Designing an antibody against a Hadarchaeum SHSP domain

This site on an SHSP domain-containing protein from Hadarchaeum poses a mixed chemical problem: its strands set acidic and basic side chains beside nonpolar ones. The binder, an antibody Fv, must cover the greasy surface without stranding the charges. All structures and binding outcomes here are computed predictions, not measurements.

Target: MVKLPMVAPEICAHYHSGQRYEIHVKLPMVKKENIELSFSKKGFCIKAPRDDVVFATCYKLELPVDTNRIKTKYYDVEGLLEIIAPLLKPVKTKRIPIE

Starting design: VH: EVQLQQSGPELVKPGASVKVSCKASGYTFTRFSMYWVKQNHGESLEWIAYIFTLSGRIFYNQKFQGKATVTLDKSSSTAFMHLNSLTSEDSAVYYCARQNNGLDFWGQGTLVTVSA VL: QAVVTQESALTTSPGETVTLTCRSSTGIGISDYTVNWVQEKPDHLFSGLIGVFGDREPGVPARFSGSLTGDKAVLTITGAQTEDEAIYFCALEHNMERVFGGGTKLTVL

Predicted complex (target, then binder):
């Protein structure tokens, strides 16, 4: 069998101050059933084979997340995996005035 | 409780075939990939195959292409490995192991002995 | 073609800190792999110990920790106990290809 090349997918992680990560993983033309996602408190690993490549990477998160509350949604037309990962211990924020 | 229960030991003659099973329980089978792993007499470990359990896609170590054929039955949460044309070099303990952020749970192993 | 090298055997005493190491012998450094650790206890009892981010698998005692240091992966047992006597494998992965170290037999006397 021909071994498929591995490609790191594009990942955009947006950190909502004190609350959660919102993570977008671009997996163009990947079928939902081919997405393997696993989390720990410290990060996640993804593997997603397509006909020609395997998207694969492990992504470390700076702040620990609550693996019991992770939510995902895959938009198959766009090839976009959305991951919502709440922080294990949310951090408070303050509004700082400009003077 | 996560458990991977493998089929019992096999004693076979050279040239024969064997089919090893691995039944998963205590978790959603299609949420985790699996490896098949060979443990040689020197206790060294080699990967045989990687299973995407949701899609059923199988990736083989090139060394085992033609030797091993992996299938799965999602309805019974069971993976199978068929080893053909056995020789004494195939005598080993074979494991299934669940892929998470590492190989977190392993089957108990299946001893395959190829003896004339 | 990667070869993964571990100490073949180590002996320690209860209460001592012991470190086990894992190196790749290729031109590709250890950092290009994901690395996890597994424990084999007698009668082929394998279980995951340290995950790819250096985190302990559920149920693993706090005395176990994993790290990457320079050109090697390190498993540390802080305050070894007699039940820690086992064989420890590091397992490297790149693109679904898994390469195991030869295993370190730890004796606790």
């Amino acid at each position: 069998m021909v071994k498929l090349p591995m490609v790191a997918p594009e990942i955009c992680a947006h950190y909502h101050s004190g609350q959660r990560y919102e993570i977008h993983v671009k997996l163009p033309m990947v079928k939902k059933e081919n997405i393997e996602l696993s989390f720990s408190k410290k990060g996640f690993c993804i593997k997603a084979p397509r006909d020609d490549v395997v998207f694969a990477t492990c992504y470390k998160l700076e702040l620990p997340v609550d693996t019991n509350r992770i939510k995902t949604k895959y938009y198959d037309v766009e090839g976009l995996l959305e991951i919502i990962a709440p922080l294990l211990k949310p951090v408070k924020t303050k509004r700082i005035p400009i003077e | 409780e996560v458990q991977l229960q493998q089929s019992g030991p096999e004693l076979v003659k050279p040239g024969a075939s064997v089919k090893v099973s691995c039944k998963a329980s205590g978790y959603t089978f299609t949420r985790f990939s699996m490896y098949w792993v060979k443990q040689n007499h020197g206790e060294s470990l080699e990967w045989i195959a990687y299973i995407f359990t949701l899609s059923g896609r199988i990736f083989y170590n090139q060394k085992f292409q033609g030797k091993a054929t992996v299938t799965l039955d999602k309805s019974s949460s069971t993976a199978f490995m068929h080893l053909n044309s056995l020789t004494s070099e195939d005598s080993a303990v074979y494991y299934c192991a669940r892929q998470n952020n590492g190989l977190d749970f392993w089957g108990q192993g299946t001893l395959v002995t190829v003896s004339a | 073609q990667a070869v993964v090298t571990q100490e073949s055997a180590l002996t320690t005493s209860p209460g001592e800190t012991v470190t086990l190491t894992c190196r790749s012998s290729t031109g590709i450094g250890i950092s290009d792999y994901t690395v996890n650790w597994v424990q084999e206890k007698p009668d082929h009892l394998f279980s995951g110990l340290i995950g790819v981010f250096g985190d302990r698998e559920p149920g693993v005692p706090a005395r176990f920790s994993g790290s990457l240091t320079g050109d090697k992966a390190v498993l540390t047992i802080t305050g070894a106990q007699t039940e820690d006597e086992a064989i420890y494998f590091c397992a490297l992965e790149h693109n679904m290809e898994r390469v195991f170290g030869g295993g370190t037999k730890l004796t606790v006397l």

Numbering runs sequentially along each chain. Binder residues are marked heavy or light, and all others belong to the target. Each variant is built on the incumbent, the best design so far, and its mutations carry forward only if it takes over.

1. Problem: Heavy Y50, which hydrogen-bonds to E36 and K47, becomes N. Light F53, lying across K42–C45 and C58–K60, becomes Y, and light N95, bonded to the L4 backbone, becomes V. Is predicted binding weaker or stronger? Solution: Much weaker, most likely. No reliable pose emerges, and three disturbed contact sites leave the cause open.

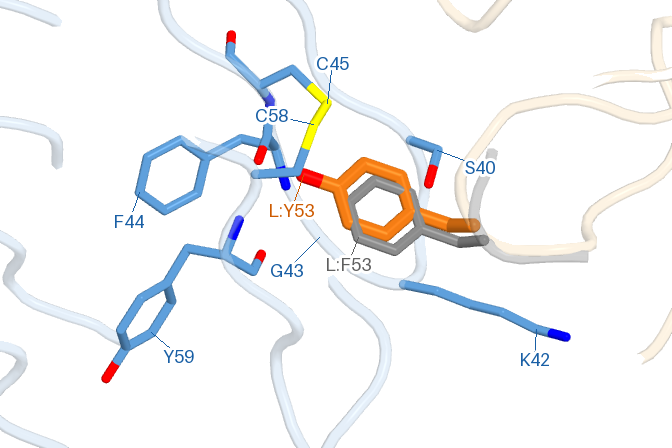
F to Y at light position 53, overlaid on the incumbent's pose near F44 and C45, with the old side chain gray, the new orange and target residues blue. Dashes in these pictures mark polar contacts in a single prediction; the description keeps to bonds found in a majority of the models.

2. Problem: Heavy S33, hydrogen-bonded to E36, becomes T, heavy Y50 becomes N, and heavy L54, resting on E33, becomes Y. What does this do to predicted affinity? Solution: It falls sharply, and the pose is uncertain. Altering both partners of E36 may be responsible.

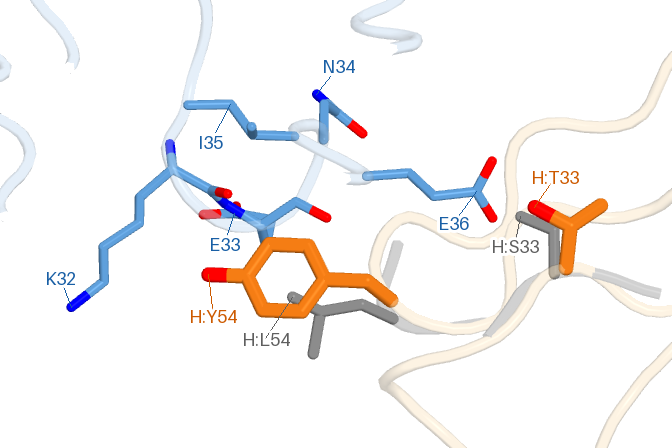
Y at heavy 54 and T at heavy 33, overlaid on the incumbent's pose near E33 and E36.

3. Problem: Heavy L54 becomes F, heavy N101, hydrogen-bonded to S38 and the F39 backbone, becomes Q, and light E97, salt-bridged to K3, becomes I. What happens to modelled binding? Solution: It decreases greatly, with no dependable pose. Isoleucine cannot keep the salt bridge, though any of the three could matter.

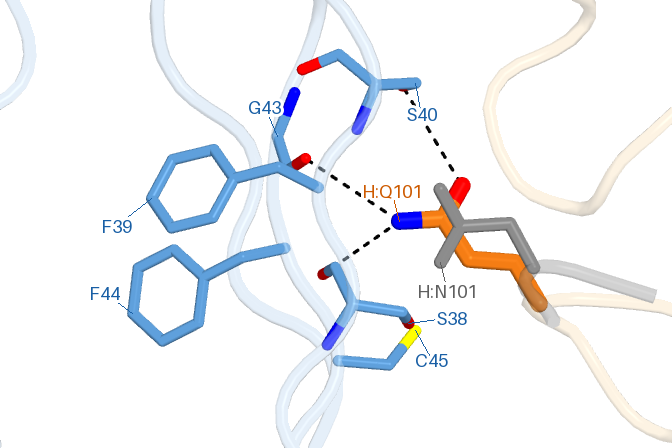
N to Q at heavy position 101, near S38 and F39.

4. Problem: Heavy F52, packed against E36, K47 and P49, becomes N. Heavy F32, grazing E36, becomes Y, and light D55, grazing S40 and K42, becomes M. Would binding be predicted to weaken or strengthen? Solution: To weaken greatly. The model cannot place the antibody confidently, perhaps for want of heavy F52's broad ring.

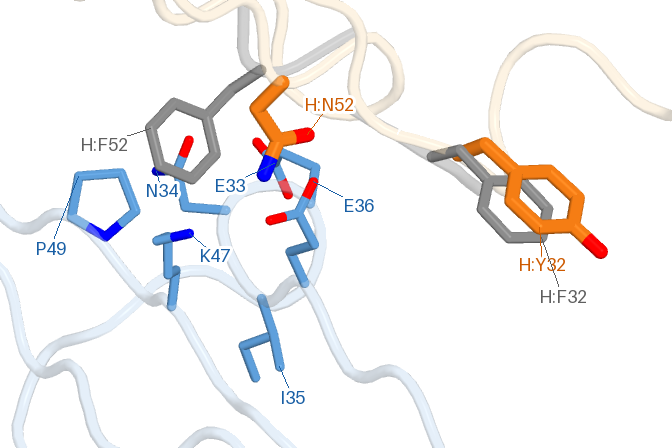
N at heavy 52 and Y at heavy 32, overlaid on the incumbent's pose near E36 and P49.

5. Problem: Heavy F52 becomes V, heavy L54 becomes F, and light G54, just reaching K42, becomes E. How does predicted affinity respond? Solution: It drops steeply, and the pose is unresolved. Ring loss at heavy 52 is again a suspect, though not isolated.

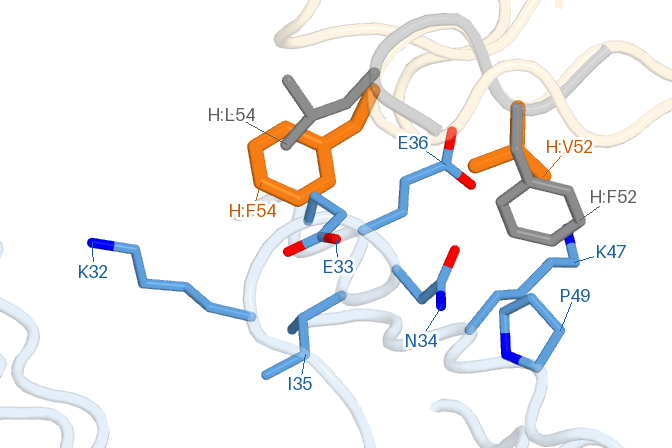
V at heavy 52 and F at heavy 54, overlaid on the incumbent's pose near E33 and K47.

6. Problem: The mutation is T to P at heavy position 53, a CDR-H2 residue without lasting target contact. What happens to modelled binding? Solution: It decreases greatly, leaving no trustworthy pose. Contacts do not explain this, but proline may distort the loop carrying heavy F52.

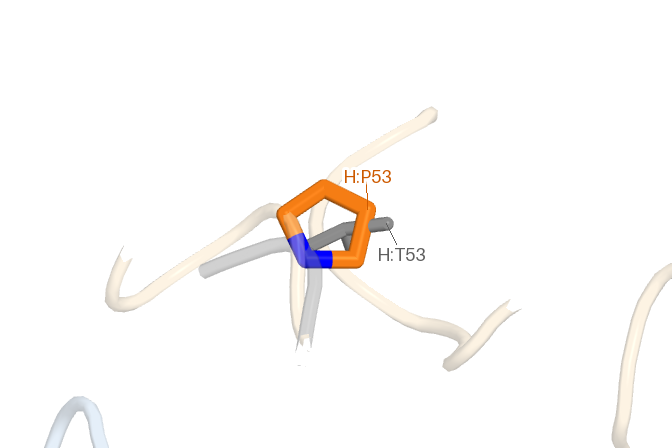
T to P at heavy position 53, overlaid on the incumbent's pose, with no target residue close enough to draw.

7. Problem: Heavy R57, skimming L4, P49 and R50, and heavy F59, packed on L4, P49 and V54, both become Y. Light E93, salt-bridged to K47, becomes L. Is predicted binding weaker or stronger? Solution: Probably neither. Heavy Y57 covers L4 and P49, and heavy Y59 shifts to K3 and M6. The new packing may offset the lost salt bridge.

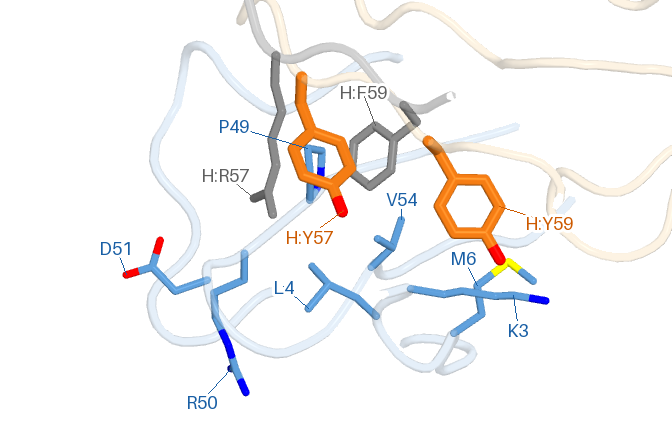
Y at heavy 57 and 59, near L4, M6 and P49.

8. Problem: Heavy L54, on E33, becomes N, heavy Q99, grazing E36 and K47, becomes R, and heavy N101, bonded to S38 and F39, becomes I. What does this do to predicted affinity? Solution: It leaves it about unchanged. Heavy N54 hydrogen-bonds to the E33 backbone, and heavy I101 packs against S38 and C45. Heavy R99 pairs with E36 but approaches the like-charged K47, possibly cancelling any gain.

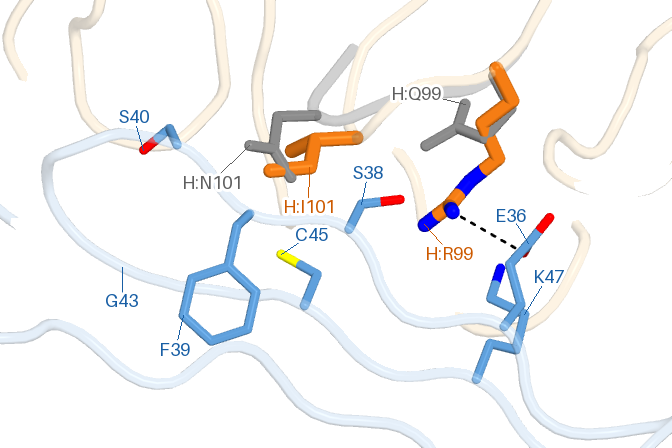
I at heavy 101 and R at heavy 99, near E36, S38 and K47.

9. Problem: Heavy S33, bonded to E36, becomes W, heavy L54 becomes R, and heavy N100, brushing S38, becomes H. What happens to modelled binding? Solution: It decreases greatly, without a credible pose. Tryptophan may be too bulky beside E36.

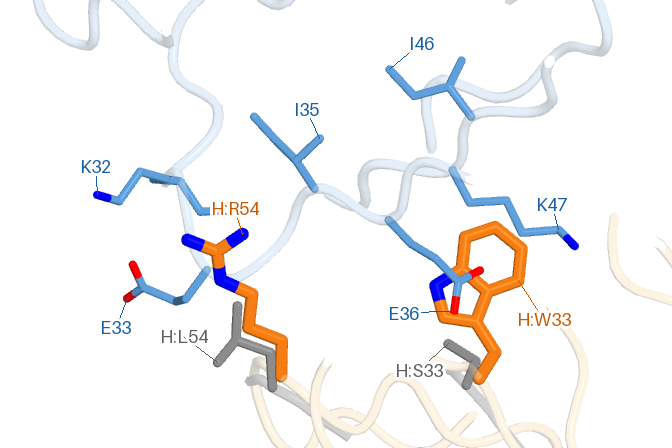
R at heavy 54 and W at heavy 33, overlaid on the incumbent's pose near E33 and E36.

10. Problem: Heavy Y50, bonded to E36 and K47, becomes R, heavy R57 becomes Q, and light F53, spanning the patch around F44, becomes S. Would predicted binding be weaker or stronger? Solution: Far weaker, most likely. The pose is uncertain, plausibly because two well-connected aromatic rings vanish together.

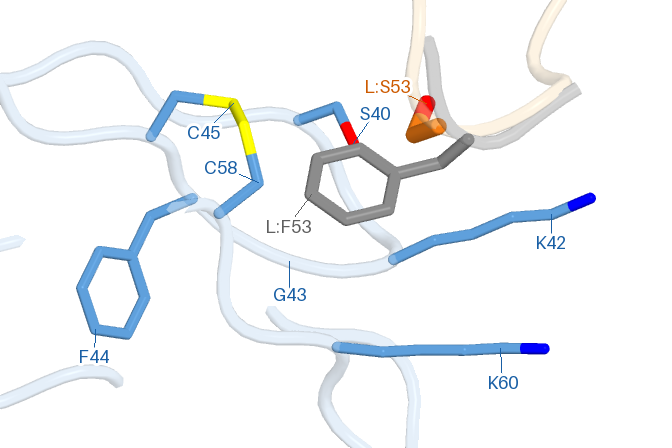
F to S at light position 53, overlaid on the incumbent's pose near F44 and C58.

11. Problem: The mutation is G to A at light position 29, a CDR-L1 residue with no persistent contact. How does predicted affinity respond? Solution: It barely moves. Alanine also stays clear of the target, which probably explains the indifference.

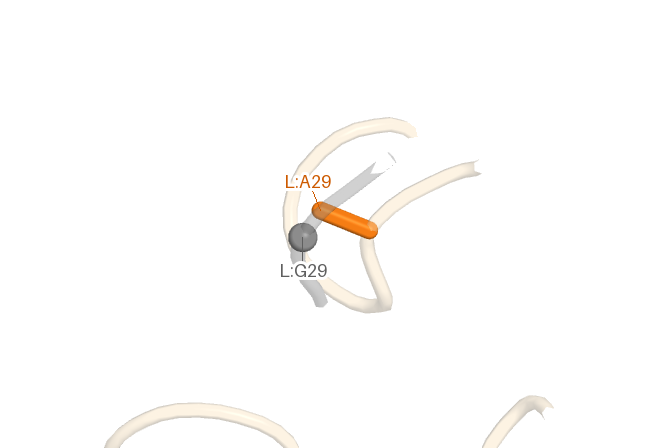
G to A at light position 29, with no target residue close enough to draw.

12. Problem: Heavy Y50, bonded to E36 and K47, becomes F, heavy R57 becomes D, and light H94, resting on M6, becomes I. What happens to modelled binding? Solution: It decreases greatly, and no pose is convincing. Phenylalanine keeps the ring, so the hydroxyl may matter, although the other mutations cloud this inference.

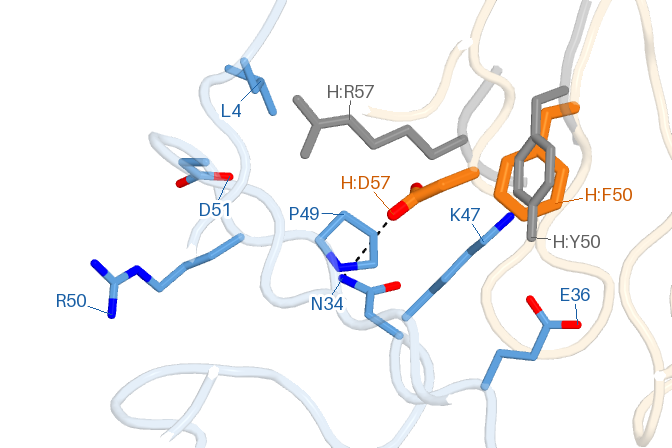
F at heavy 50 and D at heavy 57, near E36, K47 and P49.

13. Problem: Heavy L54 becomes P, heavy S55, touching E33 and bonded to N34, becomes I, and light F53 becomes Y. Is predicted binding weaker or stronger? Solution: Much weaker, most likely, with the pose in doubt. Proline could bend CDR-H2, or the added hydroxyl could fit poorly near F44.

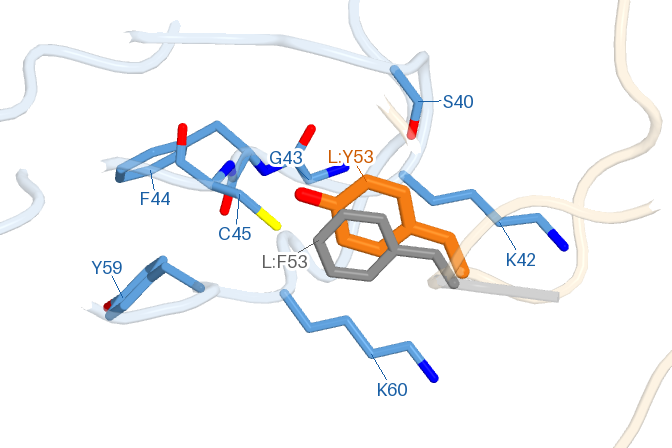
F to Y at light position 53, overlaid on the incumbent's pose near F44 and C45.

14. Problem: Heavy L54, on E33, becomes N, heavy R57, skimming L4, P49 and R50, becomes K, and heavy N101, bonded to S38 and F39, becomes I. What does this do to predicted affinity? Solution: It raises it, making this the incumbent. Heavy N54 bonds to the E33 backbone, heavy K57 rests on P49, and heavy I101 covers S38, F39, F44 and C45, a largely nonpolar surface that should suit it. Variant 8 shares two mutations, so the difference presumably lies in gaining heavy K57 or omitting heavy R99.

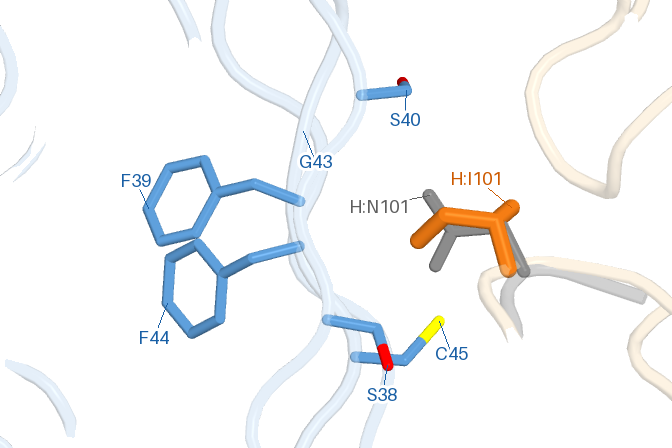
N to I at heavy position 101, near S38, F39, F44 and C45.

15. Problem: The mutation is S to G at heavy position 33, whose side chain and backbone hydrogen-bond to E36. What happens to modelled binding? Solution: It increases, and this variant becomes the incumbent. Glycine only grazes E36 here, so contacts do not explain the gain. Relief of crowding would fit the poor showing of variants with T or W there.

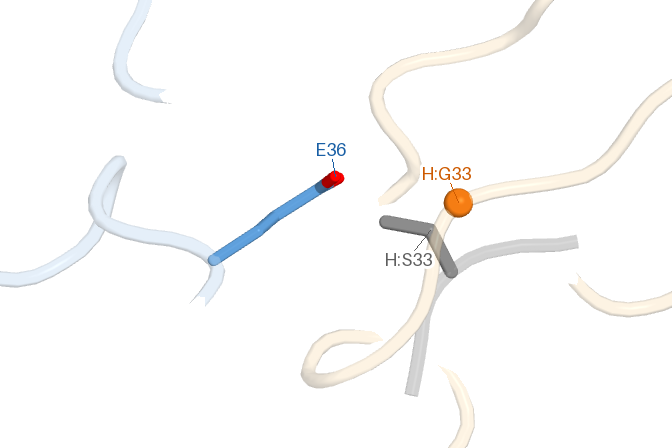
S to G at heavy position 33, beside E36.

16. Problem: Heavy T53 becomes P, heavy F59 becomes M, and light G54 becomes N. In the incumbent they only brush E36, L4 and K42, respectively. Would predicted binding be weaker or stronger? Solution: Far weaker, most likely. Heavy M59 reaches K3, but packing is lost between heavy F52 and K47, heavy I101 and F44, and light T34 and C58. Variant 6 makes proline the leading suspect.

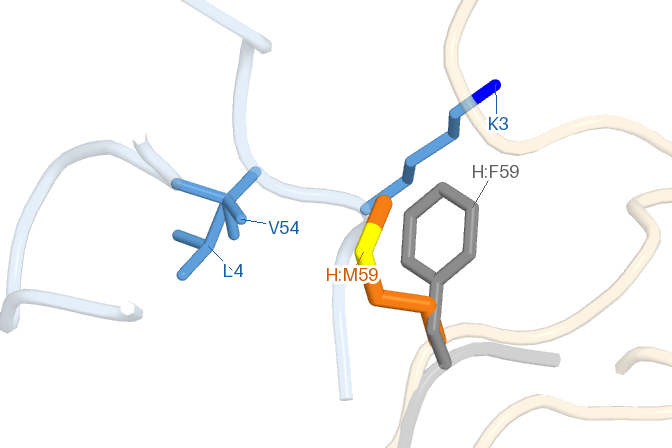
F to M at heavy position 59, near K3, L4 and V54.

17. Problem: Heavy I58, grazing M1, becomes V, heavy F59, grazing L4, becomes I, and light Y33, without stable contact, becomes H. How does predicted affinity respond? Solution: It rises, giving a new incumbent. Of the new residues, only heavy I59 even brushes the target, at K3 and V54. Elsewhere, heavy N54 gains a hydrogen bond to N34, and the light S31 backbone bonds to T57 and C58, suggesting that the loops settle differently.

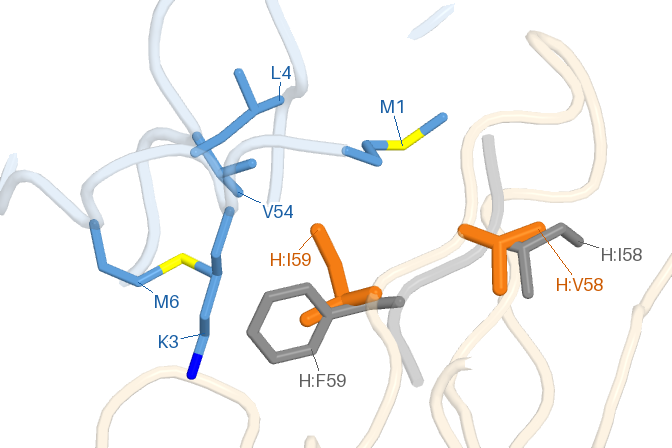
I at heavy 59 and V at heavy 58, near M1, K3 and V54.

18. Problem: Heavy G33, whose backbone now bonds to E36, returns to S. Heavy Q99, grazing S38 and K47, becomes S, and heavy I101, covering S38, F39, F44 and C45, becomes F. What happens to modelled binding? Solution: It decreases greatly. Heavy F101 adds contact with S40, but hydrogen bonds from heavy N100 to S38 and light S31 to T57 disappear. Serine undoes the gain of variant 15, and the larger ring may displace neighbours.

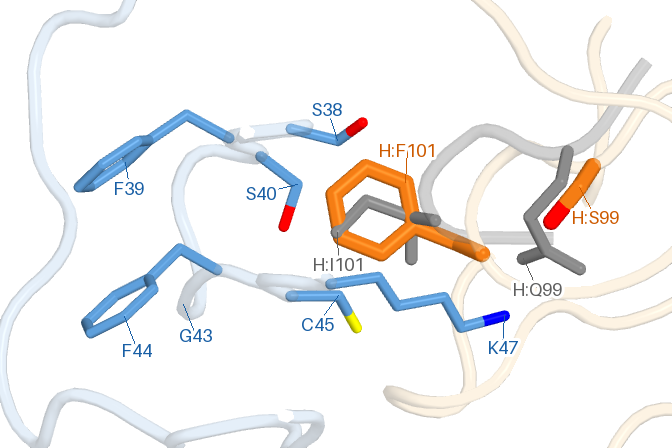
F at heavy 101 and S at heavy 99, near S38, S40 and K47.

The best design is variant 17, which also carries the mutations of variants 14 and 15. It is predicted to bind far better than the start, with a confidently modelled interface.

Final design: VH: EVQLQQSGPELVKPGASVKVSCKASGYTFTRFGMYWVKQNHGESLEWIAYIFTNSGKVIYNQKFQGKATVTLDKSSSTAFMHLNSLTSEDSAVYYCARQNIGLDFWGQGTLVTVSA VL: QAVVTQESALTTSPGETVTLTCRSSTGIGISDHTVNWVQEKPDHLFSGLIGVFGDREPGVPARFSGSLTGDKAVLTITGAQTEDEAIYFCALEHNMERVFGGGTKLTVL

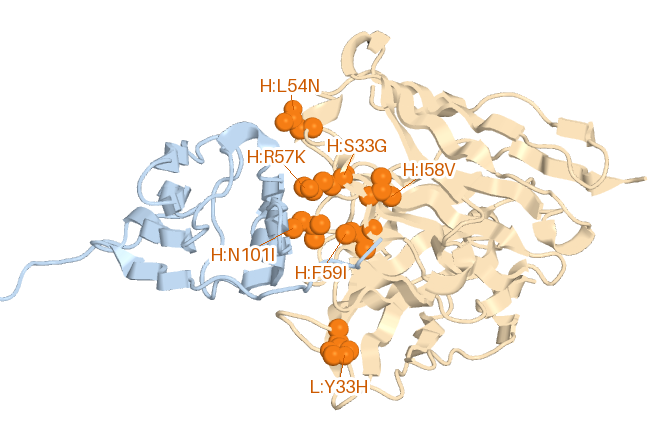
The whole final complex, with the target pale blue, the binder pale orange and side chains that differ from the start as orange spheres.

What does this target want? The predictions favor aromatic anchors: heavy Y50 bonding to E36 and packing on K47, heavy F52 over K47 and P49, and light F53 across the F44 patch. Every variant replacing one fares badly, though none isolates it. They favor glycine at heavy 33 and, as a group, polar N at heavy 54, K at heavy 57 and aliphatic I at heavy 101. Backbone bonds from light S31, packing on M6 by light N95 and M96, and salt bridges from light E93 to K47 and light E97 to K3 complete the interface, although the K47 bridge appears replaceable. The predictions argue against proline at heavy 53 and, less firmly, against bulk at heavy 33, rings at heavy 54 or 101, and positive charge at heavy 99 beside K47.